A helical minibinder against a DUF736 domain-containing protein

The starting design was an 86-residue minibinder that rested its first and fourth helices against a DUF736 domain-containing protein from Pseudomonadota. All structures and effects described here came from a structure prediction model, and real binding may differ.

Target sequence: MICGNFKATDRGFHGEIRFFGASEKVEILRIDEKASDKSPDYRIVAADNESIEFGVGWLKSAKDGKPYASLKLNPVLAPDVHLRLVSTETTDKFELKVD

Starting design: NSGLSEEERRERERRERFKELAAYLKLLLNLDTIEAMVEAYKAGRLEEFIRGMGEAKRRRLEQVAENFGDILLEVLEFVLRRMRAQ

Predicted structure:
């Protein structure tokens, strides 16, 4: 199920996440300097206030070898919601799917 | 084992490797970093550029260079051109 469409930006991805009939504009920002391999690769923040963090993510590969960003929303906001950001055939468009 | 010739199979495999690397680099790297890597590669300094990165990114890019070195410049240029066409 697709719950968001994203466009690549200089620092990550910009788009919307749909929650129960509402949508929020977010930025998925790449984290360039990590303390360890286990640390997140991405931060999910409000587009209009990057101090508001909705979740984090990691760069992973699927069983078939396709890369994706595995996103986990803050449990307080949306417990047990896991999402995948995947590339599309269109140049800079990405789709956010429920895992 | 299908009806595909060896040349057709190799071309399909190359396209799949190209697509997978392109997707990986779009997920891993900011646009400015992709541009810098193209410039470093063309100057013969890509290895030096990668060594100057933080350890986690360096290790990932060293694996990319090892596994996809034959198509790396072509993919980097493709991603850069496509992202800037907007």
């Amino acid at each position: 199920m697709i719950c968001g469409n994203f466009k690549a930006t200089d620092r990550g991805f910009h788009g919307e996440i749909r929650f129960f009939g509402a949508s929020e504009k977010v930025e998925i920002l790449r984290i360039d300097e990590k303390a360890s391999d286990k640390s997140p690769d991405y931060r999910i923040v409000a587009a209009d206030n990057e101090s508001i963090e909705f979740g984090v993510g990691w760069l992973k590969s699927a069983k078939d070898g396709k890369p994706y960003a595995s996103l986990k929303l803050n449990p307080v906001l949306a417990p047990d919601v896991h999402l995948r950001l995947v590339s599309t055939e269109t140049t800079d468009k990405f789709e956010l799917k429920v895992d | 084992n299908s009806g595909l010739s060896e040349e057709e199979r190799r071309e399909r495999e190359r396209r799949e490797r190209f697509k997978e690397l392109a997707a990986y680099l779009k997920l891993l790297l900011n646009l400015d970093t992709i541009e810098a890597m193209v410039e470093a590669y063309k100057a013969g300094r890509l290895e030096e550029f990668i060594r100057g990165m933080g350890e986690a990114k360096r290790r990932r890019l060293e694996q990319v260079a090892e596994n996809f070195g034959d198509i790396l410049l072509e993919v980097l240029e493709f991603v850069l051109r496509r992202m800037r066409a907007q």

From the binder's first helix, Y24, K26, L27 and L28 covered a largely nonpolar patch formed by target F13, L59, P67, Y68 and F94. The following loop hydrogen-bonded to target R30. On the fourth helix, K57, R59 and R60 formed salt bridges with target D32, D37 and D41, respectively, while the binder's C-terminus lay near target K7, T91 and D92. Each mutant was made from the best design so far, initially this one.

L28M was predicted to reduce affinity. Methionine kept the contact that leucine had made at the end of the first helix with target L59, but binder N30 lost touch with target R11. The branched, less flexible leucine may have seated this region better, and it was retained.

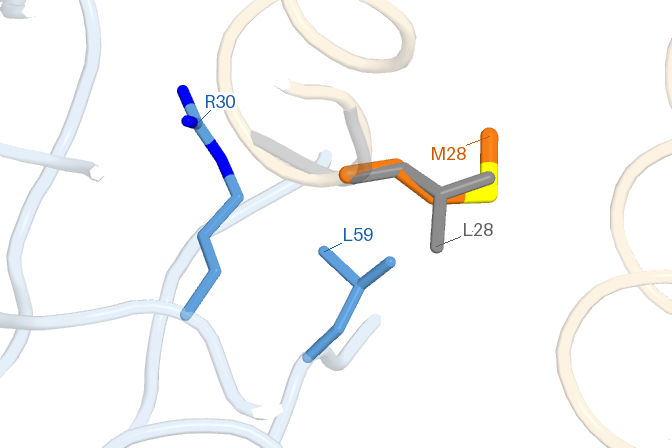
L28M near target R30 and L59, with the old side chain in gray, the new one in orange and target residues in blue. These views use one predicted model apiece and draw its polar contacts as dashes; the text counts only contacts that most of the models share.

The Y24L mutant was expected to bind far more weakly than the best design so far. Tyrosine had lain against target L59 and P67, and with leucine the model could not place the binder reliably. Aromatic rings stack well against proline, which suggested that the ring's shape and reach mattered here.

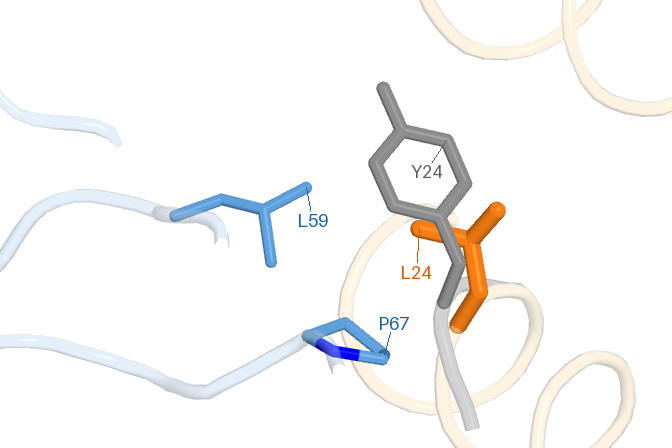
Y24L with target L59 and P67.

L29Q appeared highly detrimental to predicted binding. L29, in the loop after the first helix, had hydrogen-bonded to target R30 through its backbone, and the mutant had no dependable docked structure. Glutamine has the same backbone, so the leucine side chain may have served to hold the loop in shape.

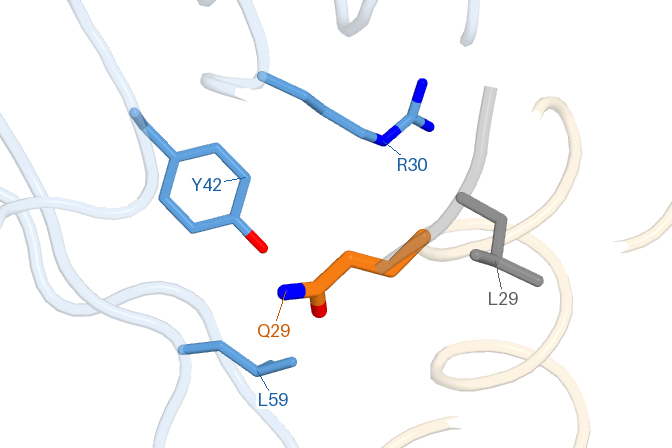
L29Q, overlaid on the earlier design's pose, with target R30, Y42 and L59.

For R60P, the prediction was a large loss of affinity. Arginine had paired with target D41 and leaned on target L59, despite the like charge of target K34 nearby. No trustworthy complex emerged with proline, which removed the charge and probably also distorted the fourth helix.

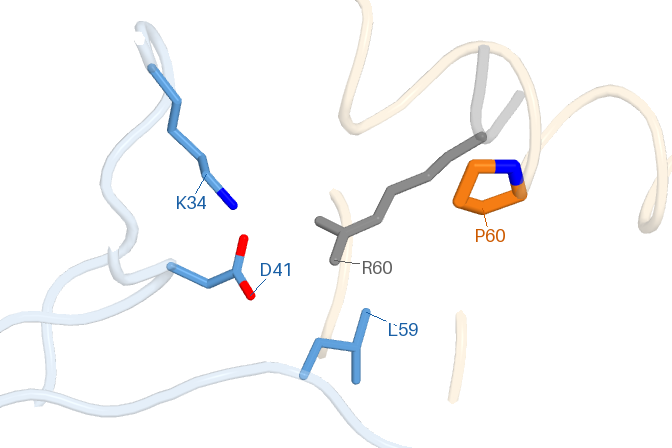
R60P with target K34, D41 and L59.

With L29Y, the binder was modelled as binding much more weakly than the best design so far. Its position became uncertain, and with it the backbone bond to target R30. Neither a polar amide nor a bulky ring had substituted for leucine, consistent with a closely fitted structural role in the loop.

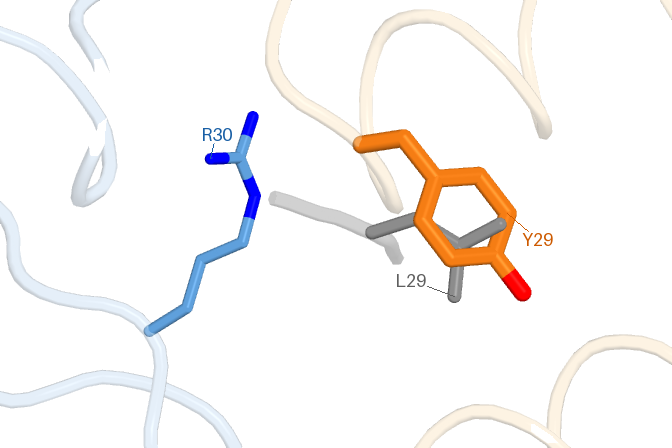
L29Y with target R30.

R60A appeared very damaging to binding in the model. Alanine could not reach target D41 or cover target L59 as arginine had, and no convincing binding mode was found. Because alanine suits helices, the result pointed to the missing side chain as a sufficient cause, even without proline's backbone strain.

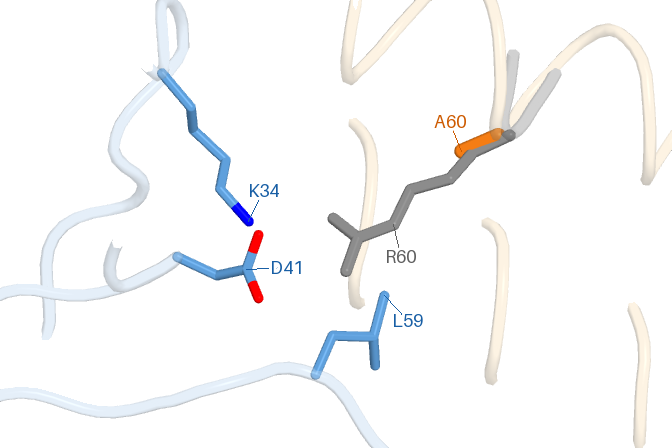
R60A, overlaid on the earlier design's pose, with target K34, D41 and L59.

M53R was predicted to enhance affinity. Methionine, in the loop before the fourth helix, had made no consistent contact with the target. Arginine only grazed target E33, and the backbone bond from binder L27 to target R30 disappeared. A positive charge near this acidic loop may have helped, although so faint a contact did not establish the cause. The mutant became the best design so far, and M53R was carried forward.

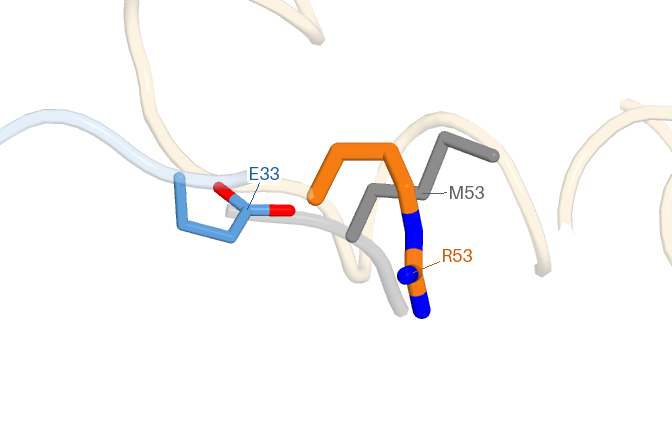
M53R with target E33.

The T33Q mutant was computed to bind more weakly than the best design so far. On the second helix, glutamine turned threonine's marginal contact with target D32 into a hydrogen bond, and binder L27 regained its bond to target R30. However, the backbone bond between binder L31 and target D10 was lost, as were the contact of binder N30 with target R11 and the bond from binder Q86 to target D92. The local gain apparently came at the expense of the wider fit.

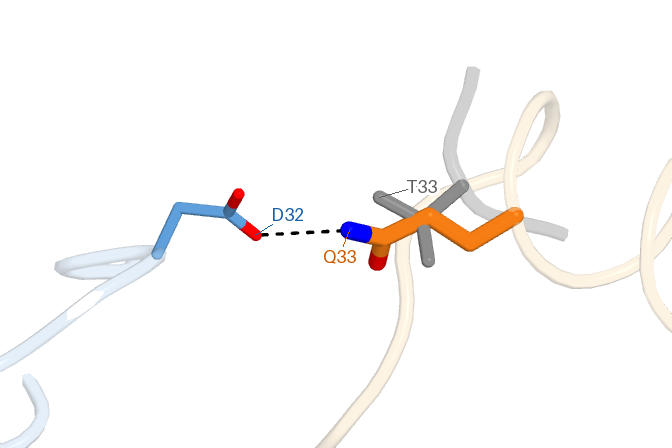
T33Q with target D32.

K57Y appeared detrimental to modelled binding. Lysine had engaged target D32 through both a salt bridge and a hydrogen bond to its backbone. Tyrosine rested against D32 and bonded to the backbone of target I31 instead, but these neutral contacts seemed a poor exchange for the charge pair.

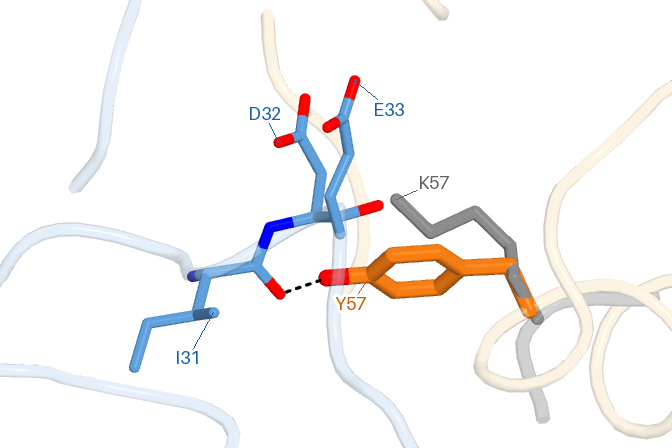
K57Y with target I31, D32 and E33.

The prediction for R59E was reduced affinity. The salt bridge from the fourth helix to target D37 gave way to two negative charges in close proximity. Turning attraction into repulsion was the likely cause, and arginine stayed.

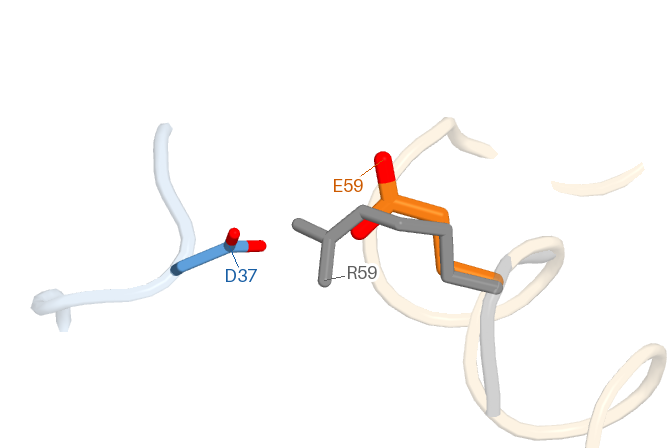
R59E with target D37.

With R60H, the binder was expected to hold less tightly than the best design so far. Histidine preserved the contact with target L59 and avoided the like-charge encounter with target K34, but lost the bridge to target D41. Elsewhere, binder N30 gained a hydrogen bond to target D32, and binder E55 came unfavorably close to target D37. The retained packing may explain why the loss was smaller than with alanine or proline.

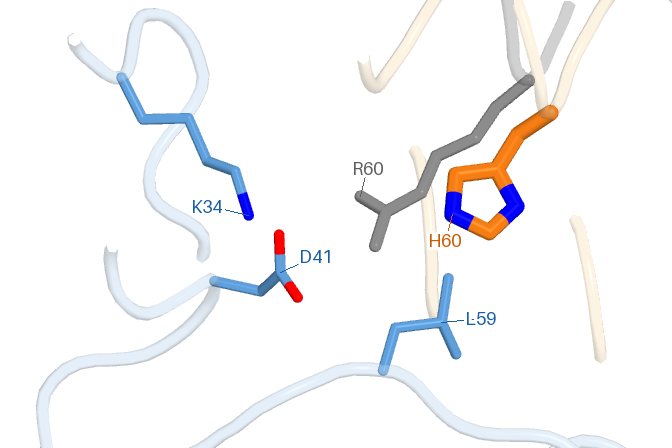
R60H with target K34, D41 and L59.

Q86L appeared unfavorable for predicted binding. The C-terminal glutamine had hydrogen-bonded to target D92 and the backbone of target A8. Leucine still touched target K7 and D92 but had no polar group to make those bonds, a probable handicap at this polar edge of the site.

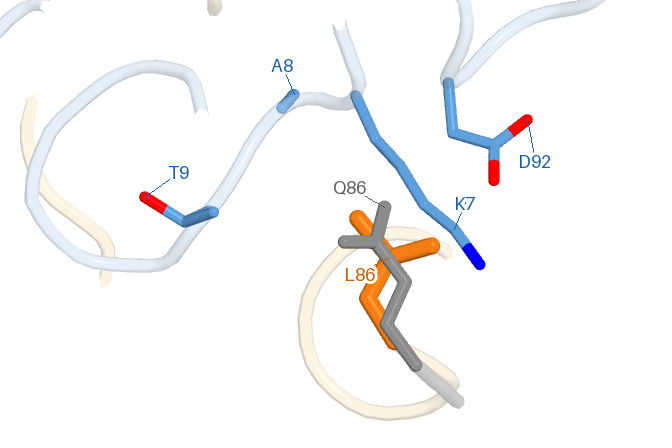
Q86L with target K7, A8, T9 and D92.

K26T was predicted to enhance affinity greatly. Lysine, on the first helix, had lain against target F94 and bonded to the backbone of target T91. Threonine gave up that bond, kept its own backbone bond to target R30, and nestled against target F13 as well as F94. A compact, uncharged side chain with a methyl group plausibly suited these aromatic rings better than a long, charged one. K26T joined M53R in the best design so far.

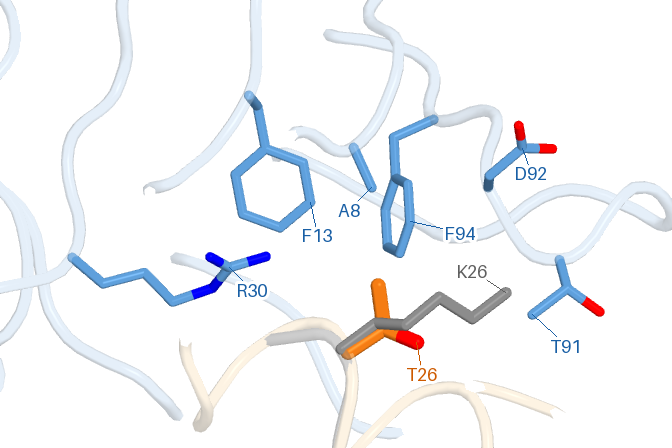
K26T with target A8, F13, R30, T91, D92 and F94.

The N30Y mutant was modelled as binding far more weakly than the best design so far. Asparagine had fitted against target R11 and R30, hydrogen-bonding to the latter, whereas the mutant could not be docked with confidence. The ring may have been too large for this closely engaged loop position.

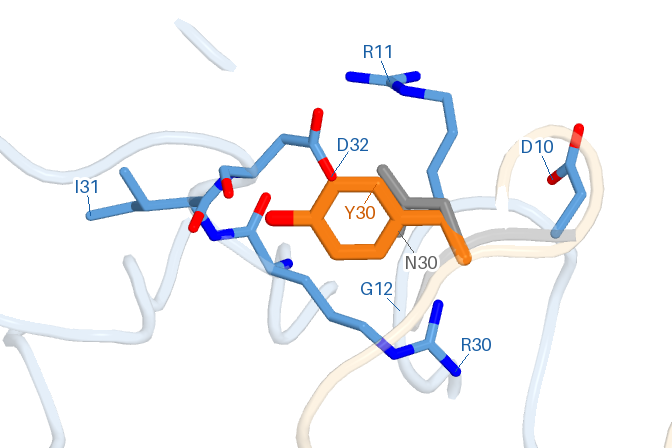
N30Y, overlaid on the earlier design's pose, with target D10, R11, R30 and D32.

R53N appeared severely detrimental to computed binding. Arginine had only brushed target E33, yet with asparagine the whole binding arrangement became doubtful. The contacts did not explain so large an effect, and charge alone was an incomplete answer, since neutral methionine had supported a complex in the starting design.

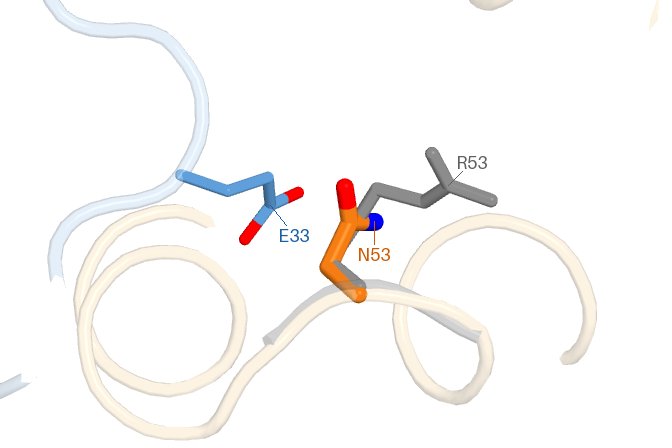
R53N, overlaid on the earlier design's pose, with target E33.

For R60V, the model indicated a steep fall in affinity. Valine made no lasting contact with the target, giving up both D41 and L59. Binder G54 also lost its backbone bond to target E33, and binder A56 parted from target K34. Together, the substitutions at position 60 suggested that arginine supplied both reach and charge, helping to secure the neighboring residues too.

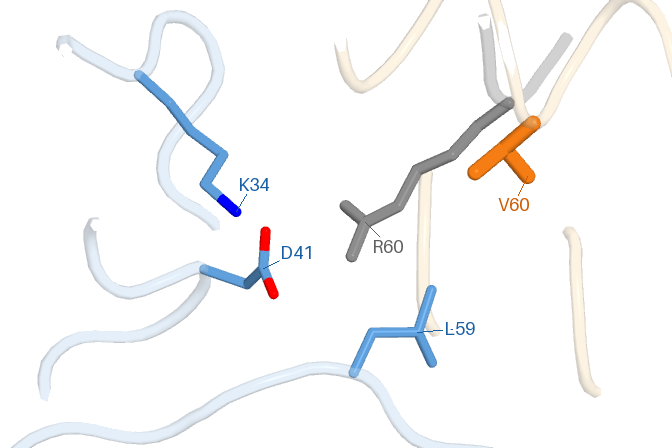
R60V with target K34, D41 and L59.

With Y24M, predicted binding was much weaker than in the best design so far. Methionine touched target P67 but no longer target L59. Binder R60 left target D41 and K34 and bonded to the backbone of target L59, while binder A56 lost its contact with target K34. The tyrosine ring thus seemed to support the placement of the fourth helix as well as its own.

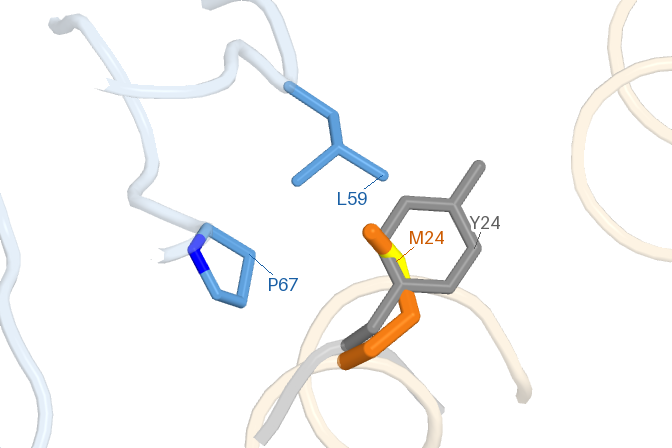
Y24M with target L59 and P67.

L31R appeared inconsequential for predicted binding. At the start of the second helix, arginine kept leucine's backbone bond and packing with target D10 and added a salt bridge to it. An exposed ion pair often gains little over interactions with water, which may explain the lack of benefit. Leucine was kept.

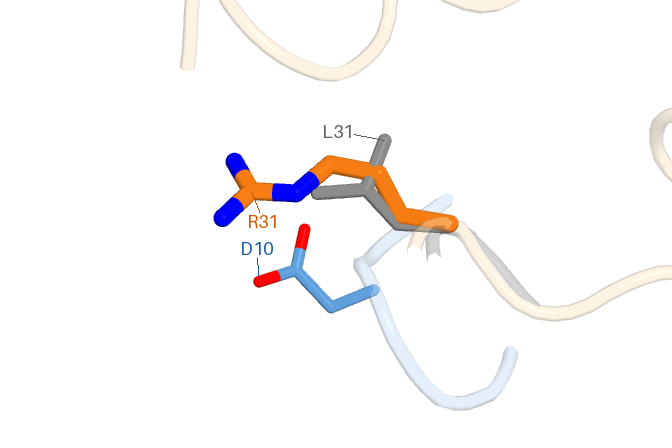
L31R with target D10.

Y24E was predicted to reduce affinity. Glutamate kept the contact with target P67 but lost target L59. Binder R60 again separated from target D41 and K34, and binder G54 lost its bond to target E33. The contacts did not show why glutamate cost less than leucine or methionine, but none of them replaced the ring.

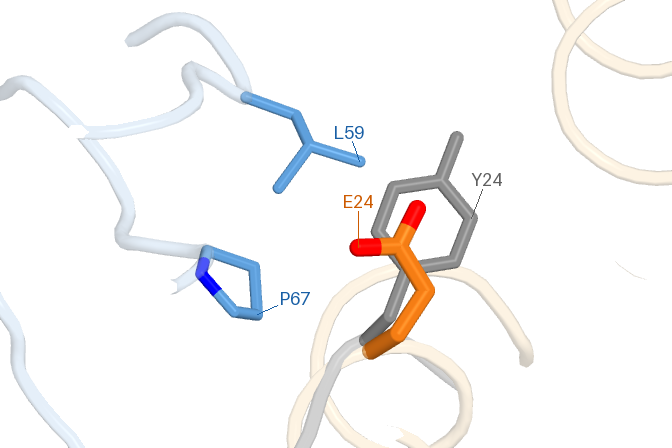
Y24E with target L59 and P67.

The best design overall was K26T + M53R, which had a confidently modelled interface and was predicted to bind far better than the start.

Final design: NSGLSEEERRERERRERFKELAAYLTLLLNLDTIEAMVEAYKAGRLEEFIRGRGEAKRRRLEQVAENFGDILLEVLEFVLRRMRAQ

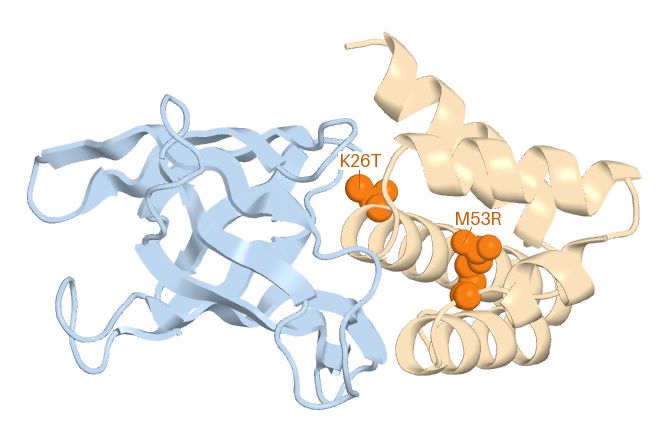
The final complex, with the target in pale blue, the binder in pale orange and the side chains changed by K26T + M53R as orange spheres.

Against this target, the predictions favored a nonpolar center flanked by well-placed polar groups. The center called for tyrosine at binder position 24 across target L59 and P67, compact threonine at 26 against target F13 and F94, and leucine at 28. Binder L27 touched much of this patch but was never varied. The adjoining loop did best with leucine at 29 and asparagine at 30, both bonded to target R30, while position 31 accepted leucine or arginine. Along the acidic flank, the model preferred binder K57, R59 and R60 opposite target D32, D37 and D41, with arginine at 53 near target E33. Threonine at 33 and glutamine at 86 were also worth keeping. The changes to avoid, by these predictions, were removing the ring at 24, putting aromatic bulk at 29 or 30, neutralizing or reversing the flank's positive charges, and adding a hydrogen bond at the cost of the surrounding fit.